The target was a DUF5519 family protein from Xanthomonadales, possibly a single domain of it, and the binder was a 115-residue nanobody. All structures and outcomes here were computed rather than measured, with effects on binding inferred from models of the complex.

Target sequence: MHALRDTLSRRLRELGVEERAWPGRDDGFASLHFRGKEFAHFHHWSEIDIRLGKDVIKRERLVRAAPSKVHPDRASGSPWFEIALNSTADVDEALRLVKLVVASMERKA

Starting nanobody: QVQLVESGGGLVQAGGSLRLSCAASGFTSRIVLTAWYRQAPGKEREWVAAIFTSGRYTKYADSVKGRFTISRDNAKNTVYLQMNSLKPEDTAVYYCYVLATPDYWGQGTQVTVSA

Computed backbone of the complex, before any changes:
């Protein structure tokens, strides 16, 4: 049972985000697409990784809580940002950041 | 001050039609999309439909596909929800939602569909 993940997935679909599960995976991995373009993915049931871009990470003053377990060699300048889903506040923050990406992608379309 | 004003709700018999309007004013940031949600007594708020600012991309909940149409009049900065073939289970307060920075919710308009 993955209530925080399920909540986030539902809220993302309401914004026009498409979630694509991978055949043969049972660890919760799924890619996230907007207007056919991947911009994020779930690493597992409790983590989302979002391609925010370096400018957004800097502007929003985002701080990584810990080194990535999934990407232990990820550079500090990476455009990707991980959020662990441990509380409803984490779901809200993930949703806030996705809204920024979706707004940017809609502007370019 | 940002305002979202819903209108067009009312009482209608099953099989009838209503058209909801959401007029937006006072926005200083870019609107990404406008959506309609609804909430029946004792139930969680439910997403119904969305339209992106371009007007070309629309999405619908399965329960309303083929009966409801969302549209946008850019000149009036107004989004409409045309609701046809209404059923008693469509009875709810309908809320306009605007994704911008920050998000905004309207106050809601009551739709009641009698058998």
């Amino acid at each position: 049972m993955h209530a925080l993940r399920d909540t986030l997935s539902r809220r993302l679909r309401e914004l026009g985000v498409e979630e694509r599960a991978w055949p043969g995976r049972d660890d919760g991995f799924a890619s996230l697409h907007f207007r056919g373009k991947e911009f994020a993915h779930f690493h597992h049931w409790s983590e989302i990784d979002i391609r925010l871009g370096k400018d957004v990470i800097k502007r929003e003053r985002l701080v990584r809580a810990a080194p990535s377990k999934v990407h232990p060699d990820r550079a500090s300048g990476s455009p990707w940002f991980e959020i662990a889903l441990n509380s409803t506040a984490d779901v809200d923050e993930a949703l806030r950041l996705v809204k920024l990406v979706v707004a940017s992608m809609e502007r370019k379309a | 001050q940002v305002q979202l004003v819903e209108s067009g709700g009312g009482l209608v018999q099953a099989g009838g039609s209503l058209r909801l309007s959401c007029a937006a004013s006072g926005f200083t940031s870019r609107i990404v999309l406008t959506a309609w949600y609804r909430q029946a007594p004792g139930k969680e708020r439910e997403w119904v439909a969305a339209i992106f600012t371009s007007g070309r991309y629309t999405k619908y909940a399965d329960s309303v596909k083929g009966r409801f149409t969302i549209s946008r009049d850019n000149a009036k900065n107004t989004v409409y929800l045309q609701m046809n073939s209404l059923k008693p289970e469509d009875t709810a307060v309908y809320y306009c939602y605007v994704l911008a920075t920050p998000d905004y919710w309207g106050q809601g308009t009551q739709v009641t569909v009698s058998a």

The site on the target comprised helical residues E14, L15, K99, V102, A103, E106 and R107, strand residue F34, and loop residues G16, R35 and A109. Numbering runs sequentially along each chain and follows no antibody scheme. Every substitution was in the nanobody and was made on the best design so far, initially the starting sequence, which could not be placed reliably on the target.

The first variant, S54P/Y97D, changed a CDR2 serine and a CDR3 tyrosine, neither with dependable contacts. It was predicted to be harmful. The binder still had no settled position, so contacts could not explain the decline, and the starting design was kept.

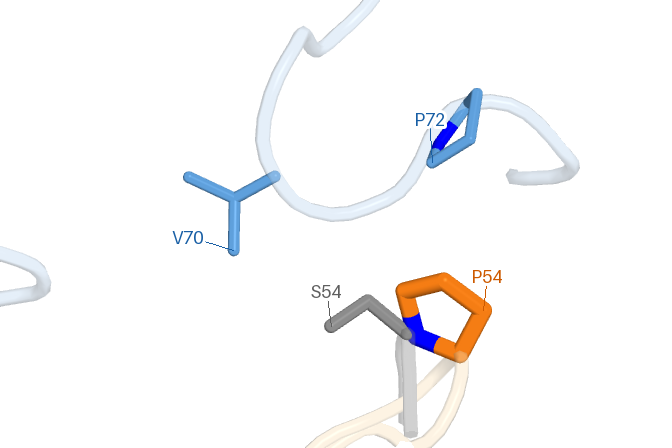
S54P near target V70 and P72, with the old binder laid onto the new pose; in close-ups the old side chain is gray, the new one orange and target residues blue. Throughout, dashed lines are the polar contacts of just the one model drawn; a bond that most other predictions lack is treated as absent in the text.

L99D/D103E altered two CDR3 residues whose partners were likewise unknown. This pair was also predicted to be harmful. The more acidic loop left the binding mode unresolved, and the variant was dropped.

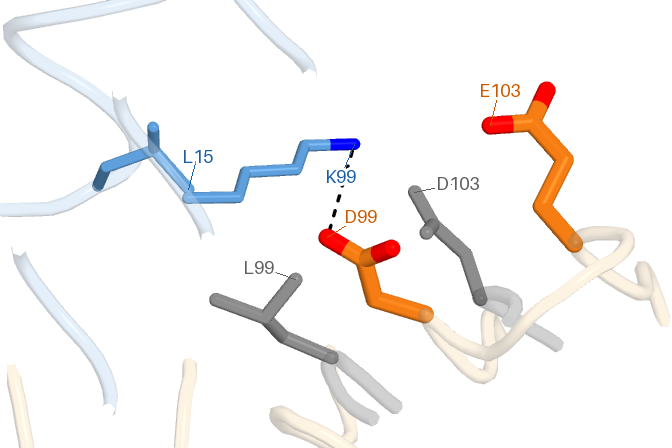
L99D/D103E with target L15 and K99.

R30F/T53S replaced an arginine in CDR1 and a threonine in CDR2, again without established contacts. The prediction was strongly helpful, and this became the best design so far. A well-defined complex emerged, with F30 lying against target E106 and R107, and S53 touching E106 and hydrogen bonding to it through both backbone and side chain. The ring may have covered the aliphatic stems of those charged residues where arginine risked repelling R107, but neither substitution could be credited alone.

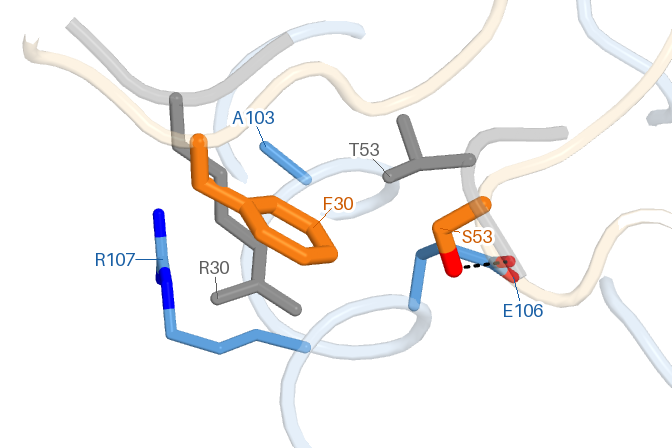
R30F/T53S with target A103, E106 and R107.

S53N changed the serine that now hydrogen bonded to target E106. It was predicted to be harmless, with no real gain, and was not adopted. Asparagine retained the backbone bond and the close contact, while the side-chain bond disappeared and binder S54 gained one to target R35. The serine hydroxyl therefore seemed dispensable.

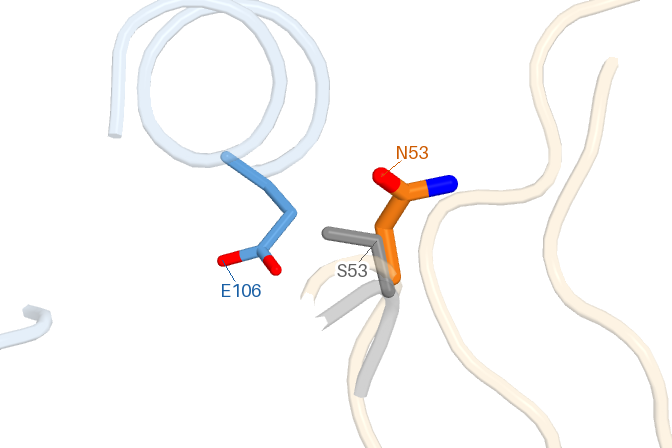
S53N with target E106.

F52Q replaced a CDR2 ring that rested against target L15, F34 and E106. On its own it was predicted to be very harmful. The complex lost its defined arrangement, probably because a flexible, polar amide could not cover the hydrophobic patch formed by L15 and F34.

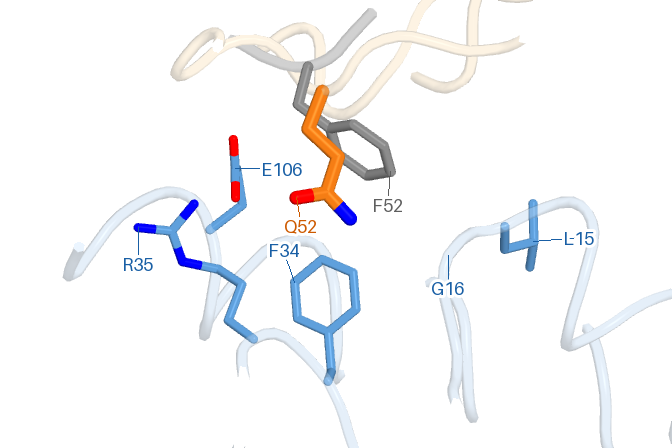
F52Q with target L15, G16, F34, R35 and E106.

V32G removed a CDR1 side chain in contact with target A103 and E106. The model marked it as very harmful. Glycine made no lasting contact, and the nanobody adopted a different pose. The compact valine had probably filled the space over the small A103 side chain, and may also have steadied the loop.

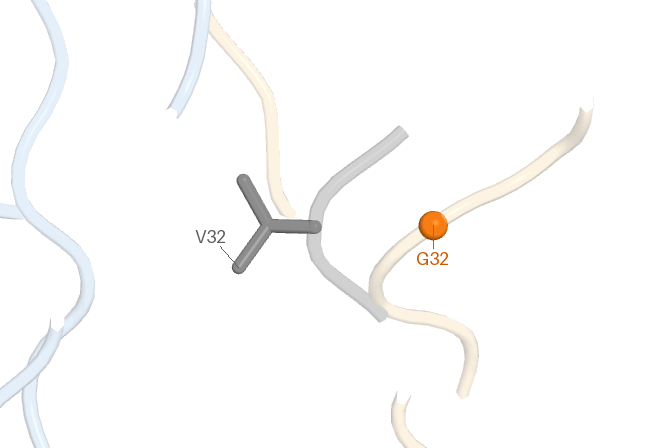
V32G, with the old binder laid onto the new pose and no target residue near enough to draw.

V32T/F52M changed both the valine over target A103 and the ring over target L15 and F34. Together they were predicted to be very harmful, and no reliable complex remained. Threonine is shaped like valine but more polar, and methionine is hydrophobic but lacks a flat, rigid face. Either difference could have been responsible.

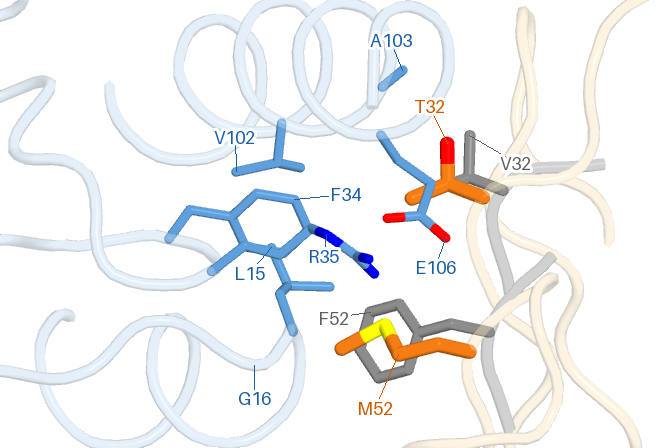
V32T/F52M with target L15, F34, A103 and E106 among the residues drawn.

S53R put a long, basic side chain in place of the serine bonded to target E106. It was predicted to be harmful. Arginine kept the backbone bond and still touched E106, and binder F52 gained contact with target G16, but no salt bridge formed. Since asparagine had been tolerated without a side-chain bond, bulk or charge was the likelier problem.

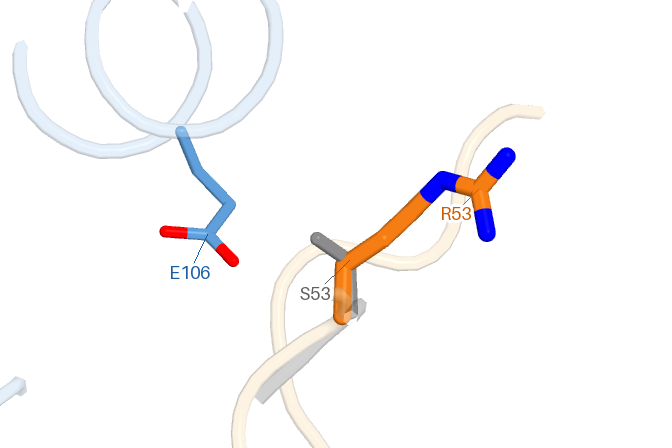
S53R with target E106.

S53Y/S54W replaced that serine and its neighbor, which only grazed target R35 and E106. The predicted effect was very harmful. The nanobody could no longer be placed with confidence, perhaps because adjacent large rings kept the CDR2 backbone from approaching E106.

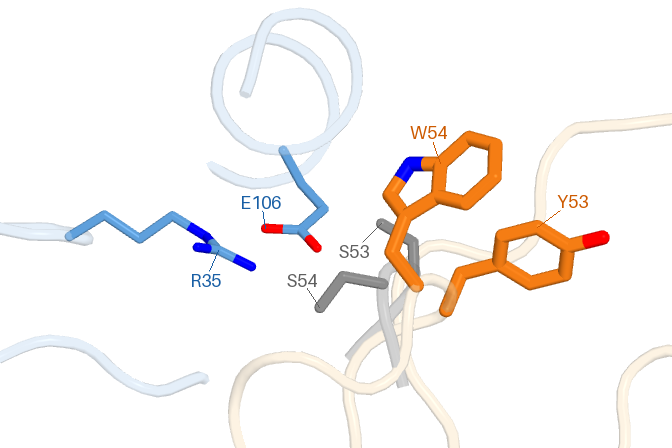
S53Y/S54W with target R35 and E106, the variant laid onto the earlier design's pose.

F52Y/L99K changed the ring on the target's L15/F34 patch and the CDR3 leucine that leaned on target K99. This variant was predicted to be very harmful, and its binding mode was uncertain. A hydroxyl on the hydrophobic patch and a lysine facing another lysine were both plausible causes, and they could not be separated.

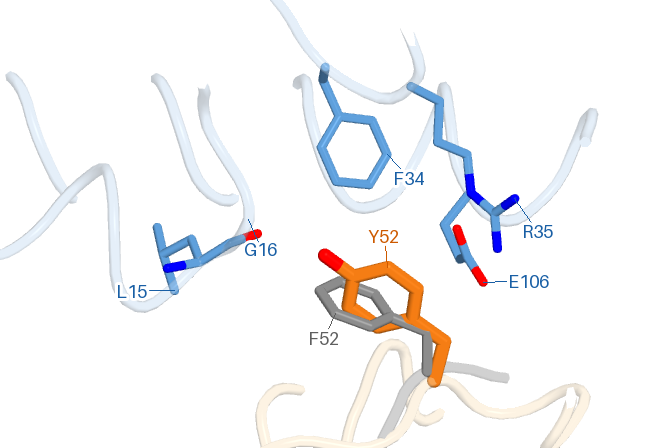
F52Y with target L15, G16, F34, R35 and E106, the variant laid onto the earlier design's pose.

Y57K replaced a CDR2 tyrosine lying against target R35. It was predicted to be harmful. Lysine found no steady partner, and binder S53 lost its close packing with target E106, although F52 reached target G16. A slender amine-tipped chain was probably a poor replacement for a flat group beside R35.

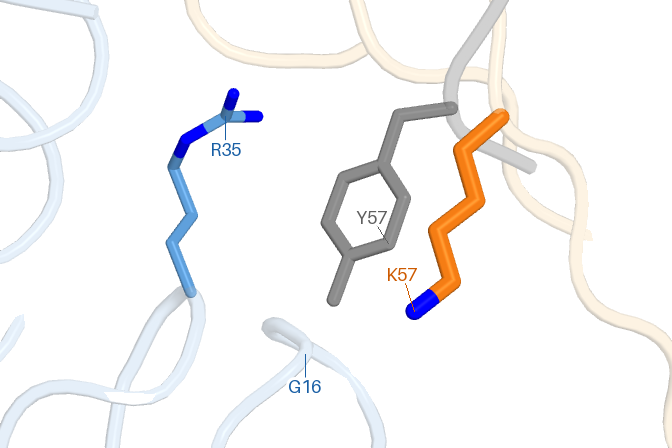
Y57K with target G16 and R35.

L99F/D103V changed the two CDR3 residues that met target K99, the leucine by nonpolar contact and the aspartate by a salt bridge. The pair was predicted to be very harmful. F99 touched target L15, K99 and V102, but V103 made no lasting contact. Binder F52 gained target R35 and Y97 gained target E14, while framework Y37 and W47 lost their interactions with E14, and L33 left target L15. The missing salt bridge and this rearrangement apparently outweighed the new contacts.

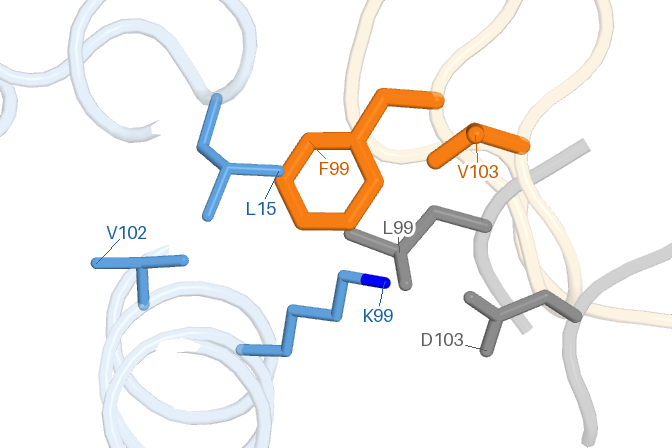
L99F/D103V with target L15, K99 and V102.

Y57R was another substitution of the tyrosine against target R35. It was predicted to be helpful and was carried forward with R30F/T53S. R57 stayed against R35 despite their like charges and formed a salt bridge with target E106. Binder S54 gained a backbone hydrogen bond to E106, and F52 and K59 reached target G16, while S53 kept only its backbone bond. Given the lysine result, charge alone did not explain the gain. The flat guanidinium group could probably both rest on R35 and reach E106.

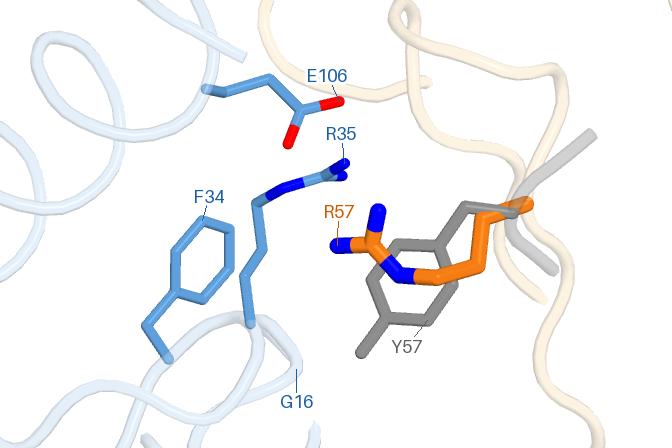
Y57R with target G16, F34, R35 and E106.

G55D/R56G altered two CDR2 residues that had no steady contact with the target. The change was predicted to be harmless but no improvement, and was not kept. D55 formed a salt bridge with target R35 yet also sat near the like-charged E106, so attraction and repulsion may have cancelled. G56 made no contact.

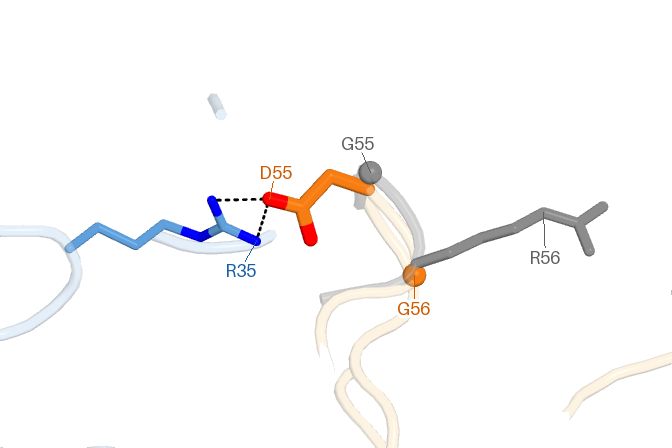
G55D/R56G with target R35.

F30Y/S53L changed the ring on target E106 and R107 and the serine whose backbone bonded to E106. The computed outcome was very harmful. Y30 touched only R107. L53 kept its backbone bond, but binder S54 lost its own, and Y37 no longer lay closely against target E14. Larger side chains may have loosened the fit around E106, though the share of each was unknown.

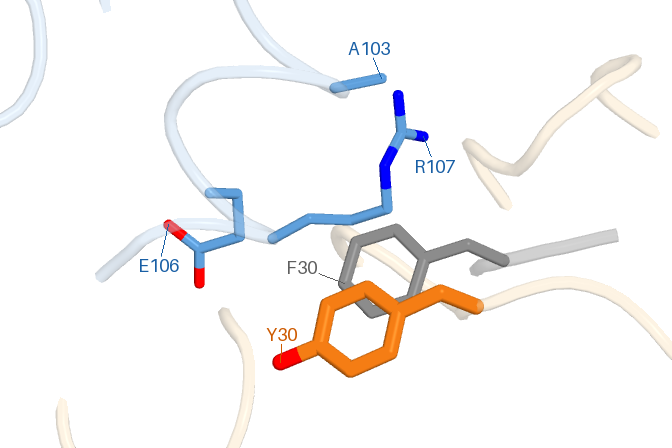
F30Y with target A103, E106 and R107.

T101D/P102A replaced two CDR3 residues of the binder, neither in steady contact with the target. It was predicted to be helpful and joined the best design so far. Neither new residue made a steady contact either, so the interface offered no direct explanation. An effect on loop shape or overall charge was possible.

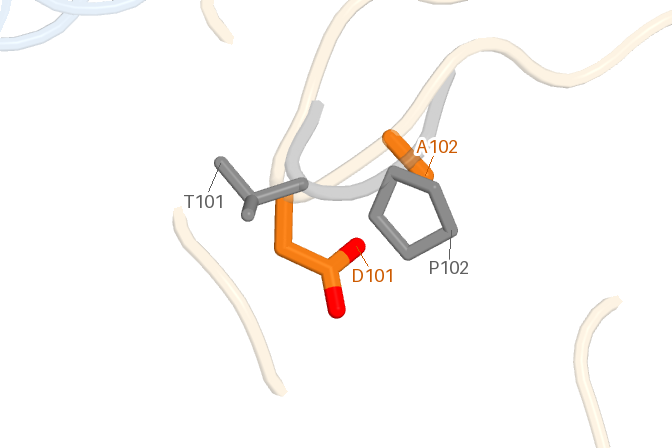
T101D/P102A, with no target residue near enough to draw.

F30W/L99Y enlarged the ring on target E106 and R107 and the leucine on target K99. It was predicted to be very harmful. Y99 touched target K99 and A103 and hydrogen bonded to the K99 backbone. However, W30 retained only R107, binder S54 lost its bond to the E106 backbone, and K59 left target G16. Added bulk may have eased CDR2 away from the surface.

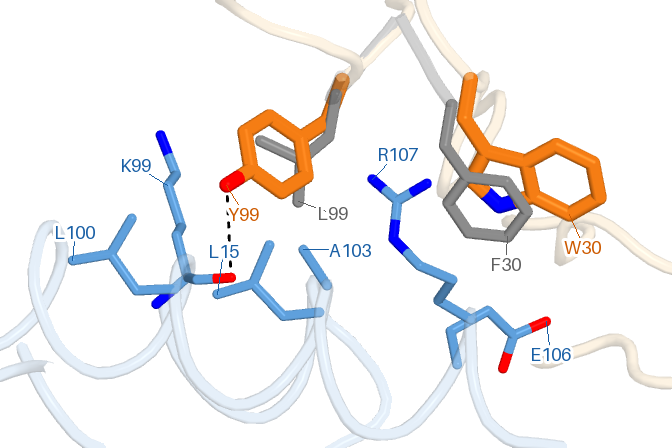
F30W/L99Y with target L15, K99, A103, E106 and R107 among the residues drawn.

F30Q/S53W again changed the ring on target E106 and R107, together with the serine backbone-bonded to E106. The prediction was very harmful. Q30 touched only R107, W53 merely brushed E106 without the backbone bond, and binder S54 lost its bond to the E106 backbone. Tryptophan may have crowded this spot, although the glutamine could also have contributed.

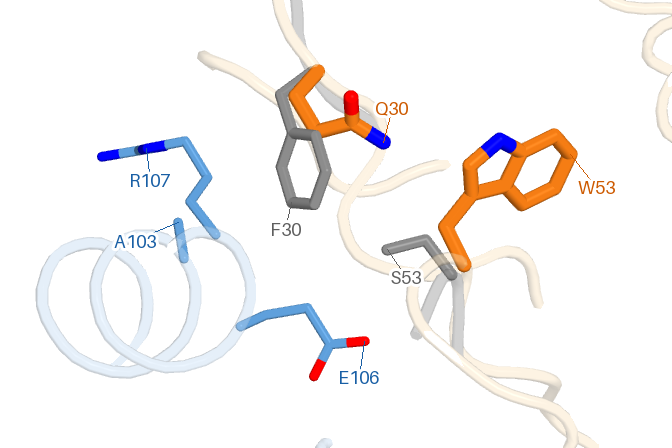
F30Q/S53W with target A103, E106 and R107.

F30E/S54K replaced the same ring and a serine hydrogen bonded to both the side chain and backbone of target E106. It was predicted to be harmless, without an advantage, and was not adopted. E30 gave up E106 but touched target R107 and bonded to it through its own backbone. K54 kept a backbone bond to E106, lay against E106 and A109, and bonded to the R107 backbone. Binder S53 gained a hydrogen bond to E106, and A100 a backbone bond to R107. These additions probably offset the losses, suggesting that phenylalanine was not the only workable residue at position 30.

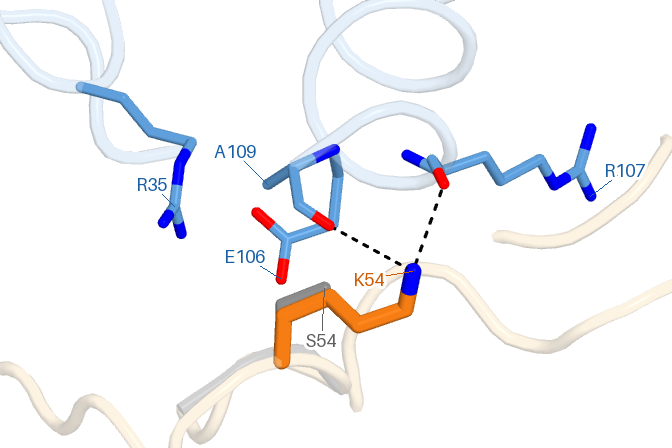
S54K with target R35, E106, R107 and A109.

The best design overall carried R30F/T53S/Y57R/T101D/P102A. It was predicted to be far better than the start, with a confidently modelled interface.

Final nanobody: QVQLVESGGGLVQAGGSLRLSCAASGFTSFIVLTAWYRQAPGKEREWVAAIFSSGRRTKYADSVKGRFTISRDNAKNTVYLQMNSLKPEDTAVYYCYVLADADYWGQGTQVTVSA

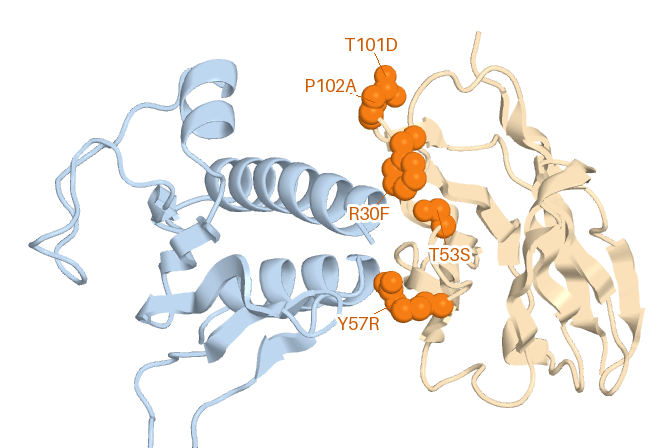
The whole final complex, with the target pale blue, the binder pale orange and side chains that differ from the start as orange spheres.

For this target, the predictions favored a snug hydrophobic fit beside a polar network centered on target E106. The clearest needs were phenylalanine at binder position 52, covering target L15, G16 and F34, and a compact nonpolar residue, valine, at 32 over target A103. Around E106, they favored a small residue at 53, backbone hydrogen bonds from 53 and 54, and arginine at 57 to span R35 and E106. Phenylalanine at 30 suited target E106 and R107, though it was only ever changed alongside another residue.

The favored design also kept binder L99 and D103 on target K99, L33 on target L15, framework Y37 and W47 on target E14, and K59 on target G16, none of which was tested alone. Binder D101 and A102 were favored as a pair despite making no steady contact.

The predictions argued against glutamine at 52, glycine at 32, arginine at 53 and lysine at 57. Less certainly, because they came in pairs, they disfavored other large residues at 53, larger rings at 30, aromatic or charged residues at 99, and removal of the acid at 103. New contacts were not expected to help when they came at the cost of the hold on target E106 or E14.